# Designing a minibinder against archaeal peptidyl-tRNA hydrolase

Target, peptidyl-tRNA hydrolase: MNSADDEIKFVVVVRKDLGMGVGKIAGQVGHACSTVVWENPDRVANWFKYGNQKKAILKVQSESELIEIIKKAQAYGIITTIIRDAGKTQIEPNTMTCCGFGPDYSTKLDRLTGHLKLL

Starting binder: DDDDDDDDNEDIELVASFLADMALYLAYELGFTSEEIAEIFAAIADDDDDDDTGSFWEAFYRIRRRRDA

Every structure and binding outcome here is computed rather than measured.

## Tyrosine 28 to lysine

How does this mutation in the binder's first helix compare with the starting design, our first reference?

Prediction: It is expected to reduce affinity sharply. Binder Tyr28 rests against target Val37, Val44, Ala45 and Phe48, whereas the variant has no reliable placement. A flexible, charged side chain probably suits this nonpolar patch poorly.

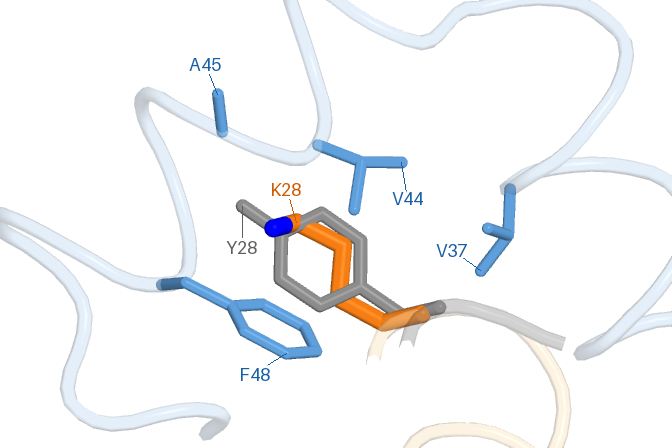
Tyrosine 28 to lysine beside target Val37, Val44, Ala45 and Phe48, with the old side chain gray, the new one orange and target residues blue. These views use one predicted model apiece and draw its polar contacts as dashes; the description keeps to bonds found in a majority of the models.

## Alanine 16 to arginine, aspartate 46 to tryptophan

What do these larger side chains do?

Prediction: Computed binding drops steeply, and docking becomes uncertain. Binder Ala16 only grazes a nonpolar site including target Ile25, Val29 and Ile57, while Asp46 lies in a binder loop without lasting target contact. Burying arginine's charge is a plausible cause, though neither mutation is isolated.

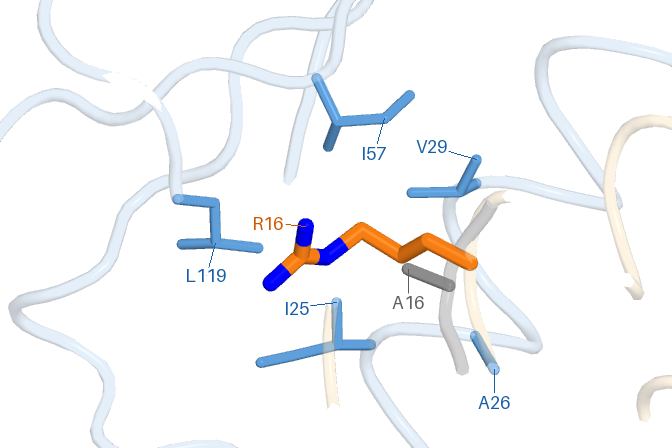
Alanine 16 to arginine near target Ile25, Ala26, Val29, Ile57 and Leu119.

## Tyrosine 28 to asparagine

How does a small, neutral residue fare here?

Prediction: This variant is predicted to bind far more weakly and finds no dependable pose. Charge alone therefore cannot explain both results at binder position 28. Asparagine and lysine each lack the broad ring that likely covers the target's nonpolar patch.

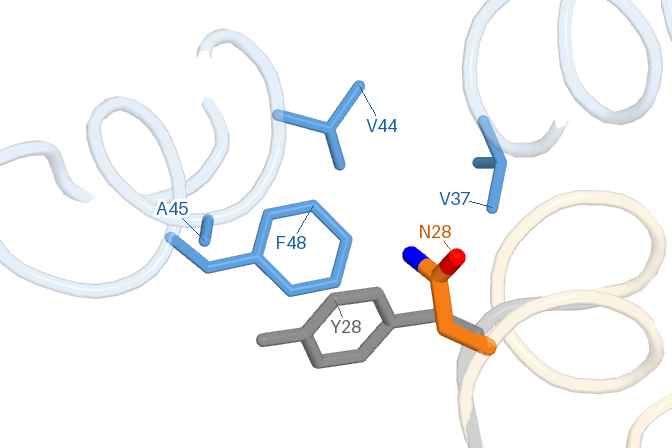
Tyrosine 28 to asparagine, overlaid on the earlier pose, with target Val37, Val44, Ala45 and Phe48.

## Isoleucine 12 to glutamate, glutamate 13 to leucine, alanine 16 to isoleucine

What follows from redistributing charge and bulk along the first helix?

Prediction: The variant outperforms in silico and becomes the reference. Binder Ile16 nestles against target Val22, Ile25, Ala26 and Val29, where alanine hardly reached. Binder Leu13 adds target Ile57 and Leu118 to the existing Leu119 contact, while Glu12 retains only target Val22. Better nonpolar burial probably helps, but the mutations share the credit.

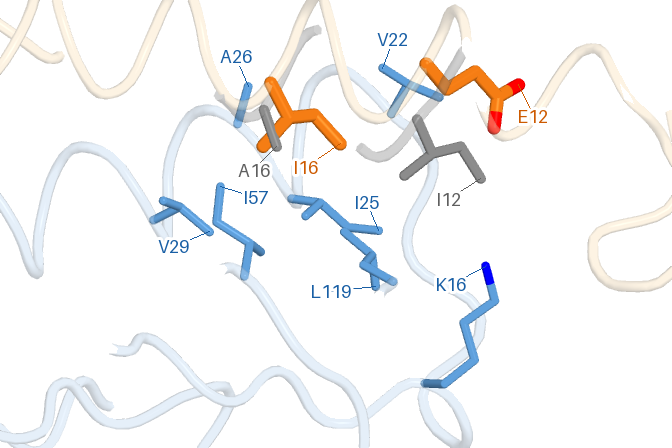
Alanine 16 to isoleucine and isoleucine 12 to glutamate, with target residues including Val22, Ile25, Ala26 and Val29.

## Threonine 33 to phenylalanine

What does an aromatic ring do in the loop after the first helix?

Prediction: Computed binding goes down. Binder Phe33 leans on target Trp38, which threonine only brushes, but binder Phe41 loses target Ala26. The new contact may come at the expense of fit elsewhere.

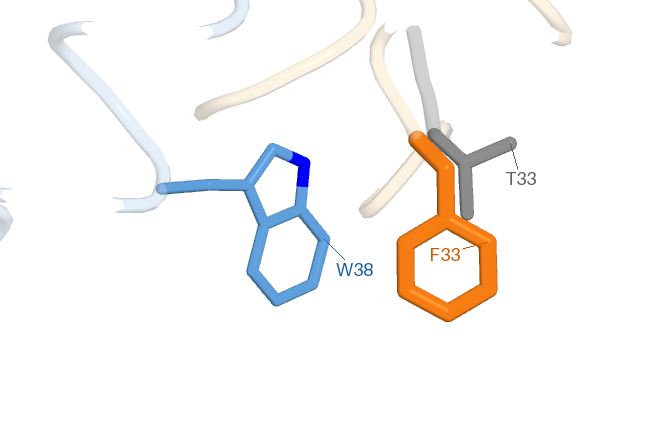
Threonine 33 to phenylalanine beside target Trp38.

## Aspartate 21 to serine, threonine 33 to alanine

How does the binder respond to two smaller side chains?

Prediction: The pair is predicted to destabilize the complex. Binder Asp21's salt bridge with Lys55, on a target strand, becomes a hydrogen bond from serine, and binder Ser17 loses its bonds to that lysine. Binder Ala33 makes no persistent contact. Weaker pairing with the lysine is a likely, unisolated cause.

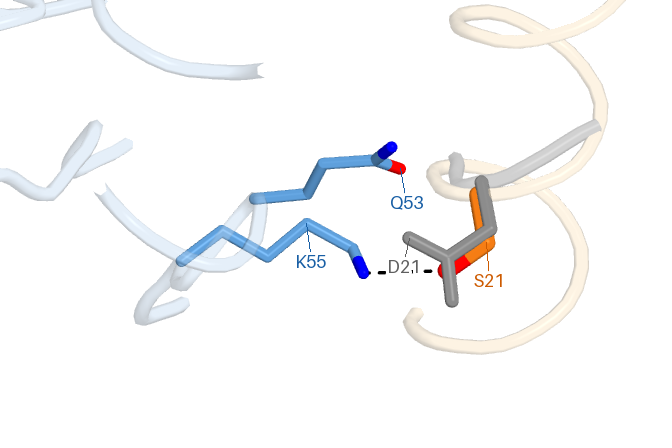
Aspartate 21 to serine near target Gln53 and Lys55.

## Glutamate 12 to arginine, serine 17 to glutamine, aspartate 21 to tyrosine

What happens when these polar positions grow?

Prediction: Affinity is expected to fall greatly, with no trustworthy pose. In the reference, binder Glu12 touches target Val22, while Ser17 and Asp21 hold target Lys55. Replacing both of the lysine's partners and removing two negative charges may undo that anchor.

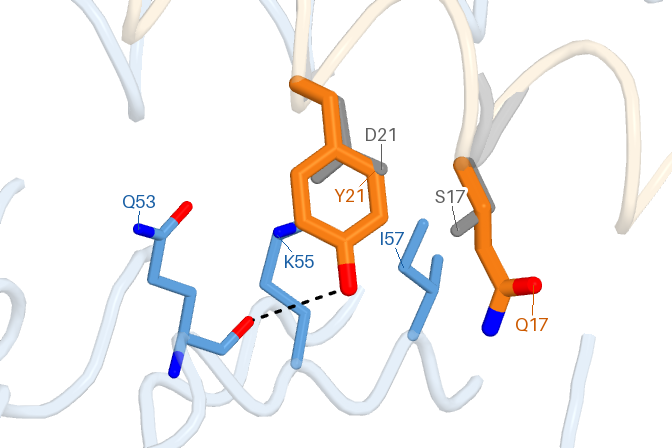
Aspartate 21 to tyrosine and serine 17 to glutamine near target Gln53, Lys55 and Ile57.

## Glutamate 12 to aspartate, alanine 20 to leucine, alanine 23 to isoleucine

What comes of a shorter acid and two branched side chains?

Prediction: The variant badly underperforms in silico and cannot be placed reliably. Binder Ala20 sits against target Lys55, and Ala23 against target Gly30. Methyl groups already reach the target here, so larger groups may clash, although Asp12 could also contribute.

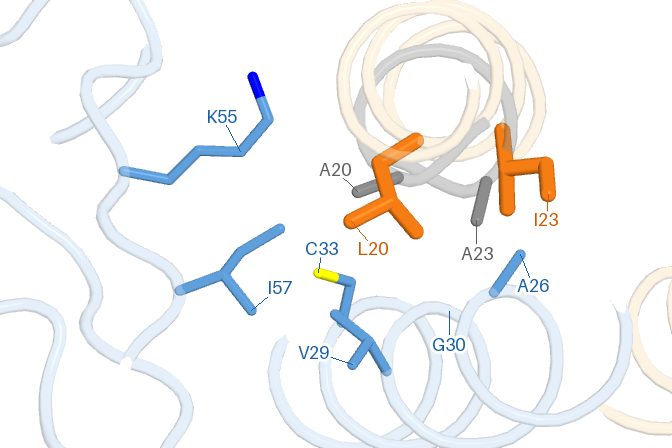
Alanine 20 to leucine and alanine 23 to isoleucine, with target residues including Val29, Gly30 and Lys55.

## Leucine 13 to phenylalanine, leucine 24 to phenylalanine

How do rings compare with leucines in the first helix?

Prediction: The variant is predicted to bind more weakly. Binder Phe24 keeps target Cys33, Trp47 and Phe48 and adds Phe10, Val36 and Val37. However, binder Phe13 loses target Leu119, and binder Ser17 gives up a hydrogen bond to target Lys55. These losses may outweigh the fuller pocket.

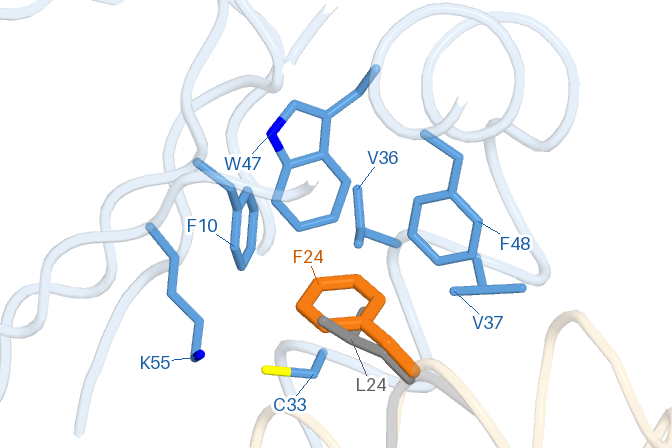
Leucine 24 to phenylalanine among target residues including Phe10, Cys33, Trp47 and Phe48.

## Alanine 20 to glutamate, aspartate 21 to tryptophan, threonine 33 to methionine

What results from shifting the acid by one position while adding bulk?

Prediction: Computed binding falls dramatically, leaving the pose unresolved. Binder Trp21 cannot reproduce the salt bridge with target Lys55, and Glu20 may be too large to compensate. The part played by binder Met33 is unknown.

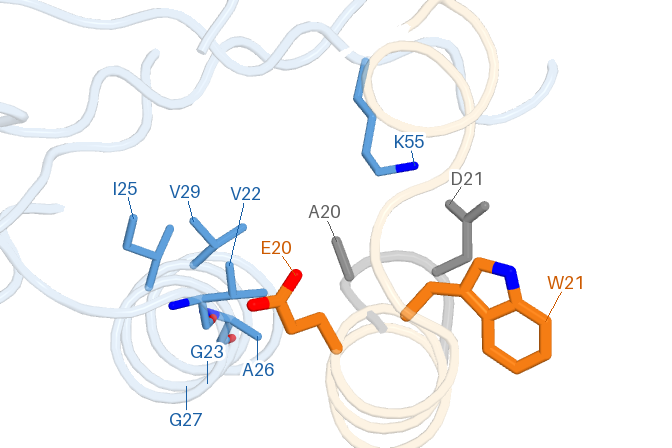
Aspartate 21 to tryptophan and alanine 20 to glutamate, overlaid on the earlier pose, with target residues including Ala26, Val29 and Lys55.

## Aspartate 52 to valine

What does a nonpolar residue do in the third helix?

Prediction: It is expected to enhance affinity, making this the new reference. Binder Val52 meets target Gly23, whereas aspartate has no lasting partner. The second helix gains contacts with target Gly27, Ser34 and Trp38, though hydrogen bonds to the latter two disappear and binder Leu24 loses target Phe48. Valine may cover the exposed glycine more readily than a water-loving acid.

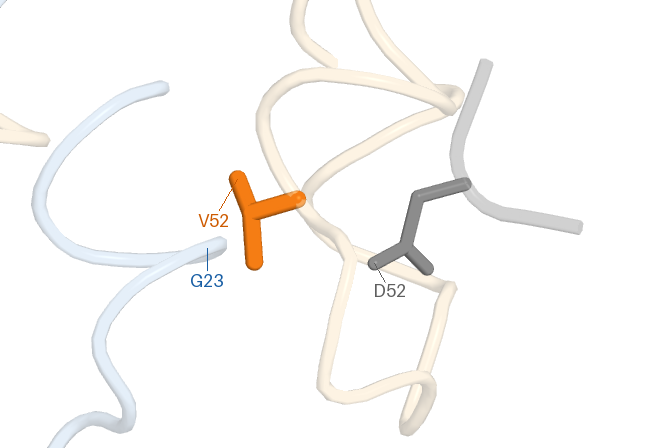
Aspartate 52 to valine near target Gly23, with the old binder overlaid on the new pose.

## Leucine 24 to phenylalanine, isoleucine 44 to valine

How does this ring fare alongside a trimmed second helix?

Prediction: Computed binding is essentially unchanged, so the reference stays. Binder Phe24 again reaches more of the pocket around target Trp47, and Val44 settles against target Gly23. The contacts do not explain the lack of gain.

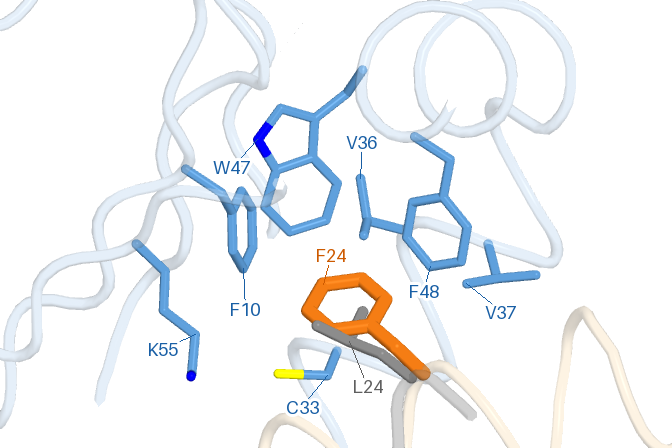
Leucine 24 to phenylalanine with target residues including Val36, Val37, Trp47 and Phe48.

## Alanine 20 to glycine, isoleucine 37 to leucine

What follows from removing one methyl group and moving another?

Prediction: The pair is predicted to stabilize the complex and is carried forward. Binder Gly20 only skims target Val29, Cys33 and Lys55, while position 37 switches from target Ser34 to Trp38. Binder Ala27 also gains target Trp38, and Phe41 trades target Ala26 for His31. The helices may seat better, through either mutation or both.

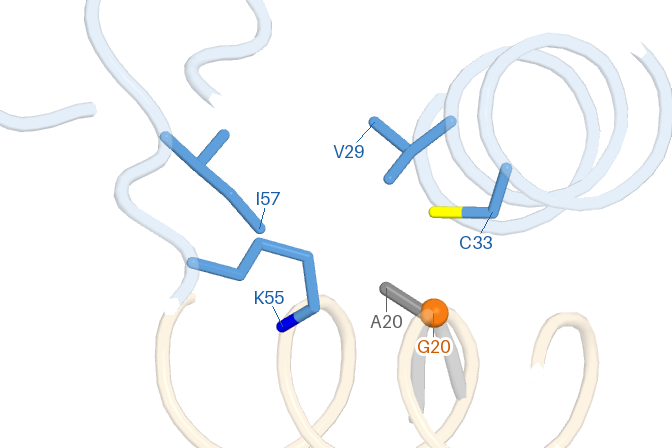
Alanine 20 to glycine near target Val29, Cys33, Lys55 and Ile57.

## Glutamate 12 to isoleucine, glycine 20 to tyrosine, glutamate 29 to lysine

What do these first-helix mutations do together?

Prediction: Much weaker binding is predicted, without a credible pose. Binder Ile12 restores a starting residue, and Glu29 has only slight contact with target Phe48. Crowding by Tyr20 is the likeliest cause, since every variant enlarging that position beyond alanine fares poorly, albeit always with other mutations.

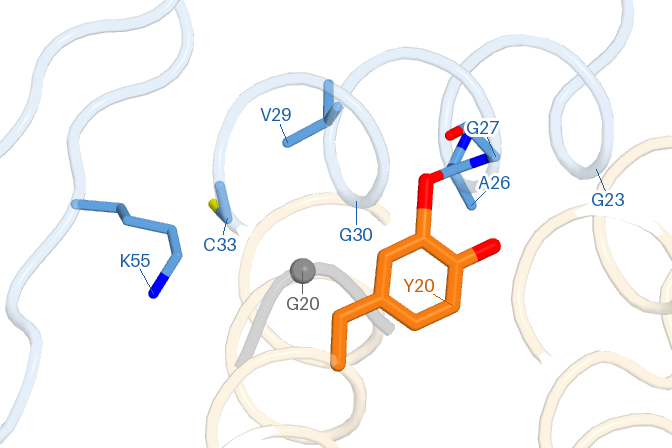
Glycine 20 to tyrosine with target residues including Val29, Gly30, Cys33 and Lys55.

## Valine 15 to glycine, serine 34 to threonine, phenylalanine 41 to leucine

How do these changes across two helices play out?

Prediction: Computed binding goes down substantially. Binder Leu41 keeps target Gly30 but loses Gly27 and His31, and binder Ala27, Leu37 and the new Thr34 all leave target Trp38. A flat ring probably suits the glycine-rich target helix better, and Gly15 may also loosen the binder's own helix.

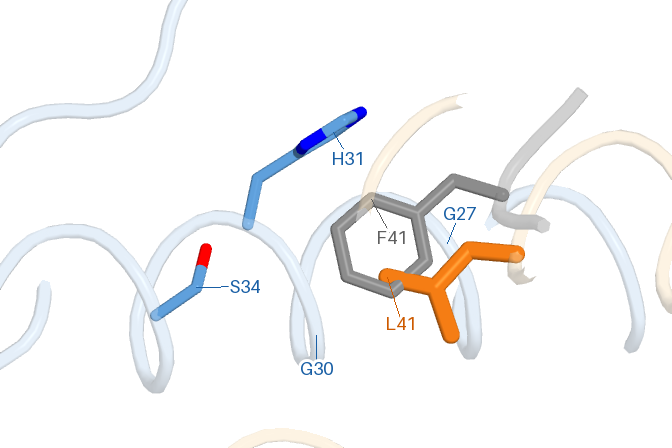
Phenylalanine 41 to leucine beside target Gly27, Gly30, His31 and Ser34.

## Serine 17 to asparagine, alanine 23 to glycine, aspartate 49 to leucine

What happens with an added amide, a smaller residue and one acid fewer?

Prediction: The variant is predicted to bind more tightly and takes over as the reference. Binder Asn17 preserves the hydrogen bonds to target Lys55 and adds contact with Ile57, while Gly23 lightly touches target Gly30. Binder Leu49 reaches target Val22, unlike aspartate. Binder Ala45 gains a backbone hydrogen bond with target Lys24, and Asn9 bonds to target Leu119, although Val52 loses its contact. No mutation can be credited alone.

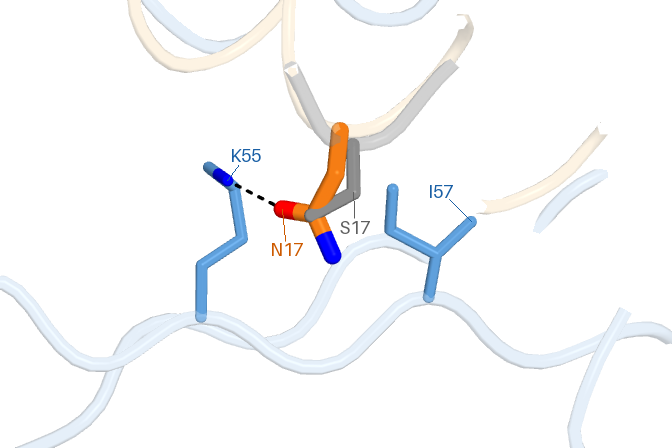
Serine 17 to asparagine beside target Lys55 and Ile57.

## Asparagine 9 to lysine, glutamate 29 to aspartate, threonine 53 to leucine

What do these peripheral mutations contribute?

Prediction: Expected affinity holds about level, and the reference is kept. Binder Lys9 loses the hydrogen bond to target Leu119's backbone and approaches the like-charged target Lys59, apparently at little net cost. Binder positions 29 and 53 remain disengaged.

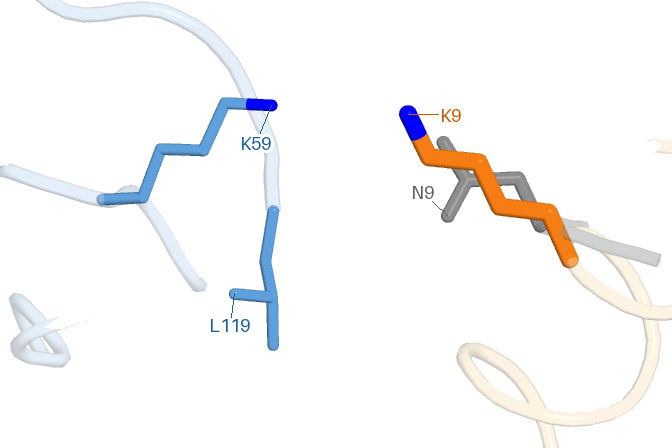
Asparagine 9 to lysine near target Lys59 and Leu119.

## The resulting design

The best design is the reference that introduces Asn17, Gly23 and Leu49, while inheriting Glu12, Leu13, Ile16, Gly20, Leu37 and Val52. It far outperforms the start in silico, with a confidently modelled interface.

Final binder: DDDDDDDDNEDELLVINFLGDMGLYLAYELGFTSEELAEIFAAIADDDLDDVTGSFWEAFYRIRRRRDA

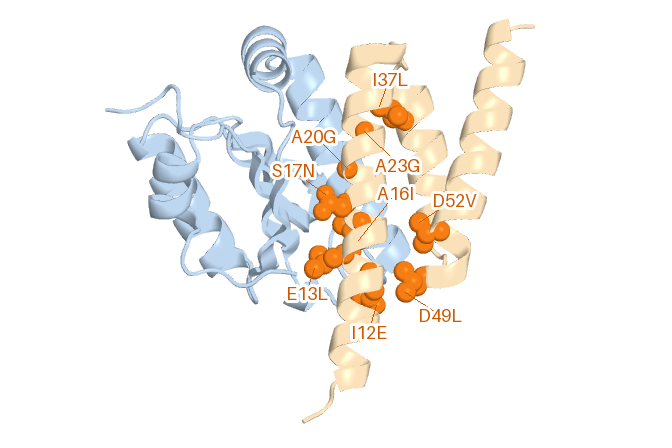
The final complex, with the target pale blue, the binder pale orange and side chains that differ from the start as orange spheres.

## What this target wants

The predictions favor nonpolar coverage along the first helix: Leu13 by target Leu119, Ile16 among target Val22, Ile25 and Val29, Leu24 by target Trp47, and the Tyr28 ring over target Val37 and Phe48. They also favor Asp21 and a compact hydrogen-bonding residue at 17 to hold target Lys55.

Binder positions 20 and 23 appear to need glycine or alanine. The other helices do best with Leu37 against target Trp38, Phe41 over the target's glycines, Leu49 by target Val22 and valine rather than aspartate at 52.

The predictions argue against replacing Tyr28 with lysine or asparagine and against phenylalanine at 33. Less certainly, because these mutations come in groups, they discourage charge at 16, bulk at 20 or 23, and loss of Asp21 or Phe41. Extra contacts alone do not ensure better computed binding.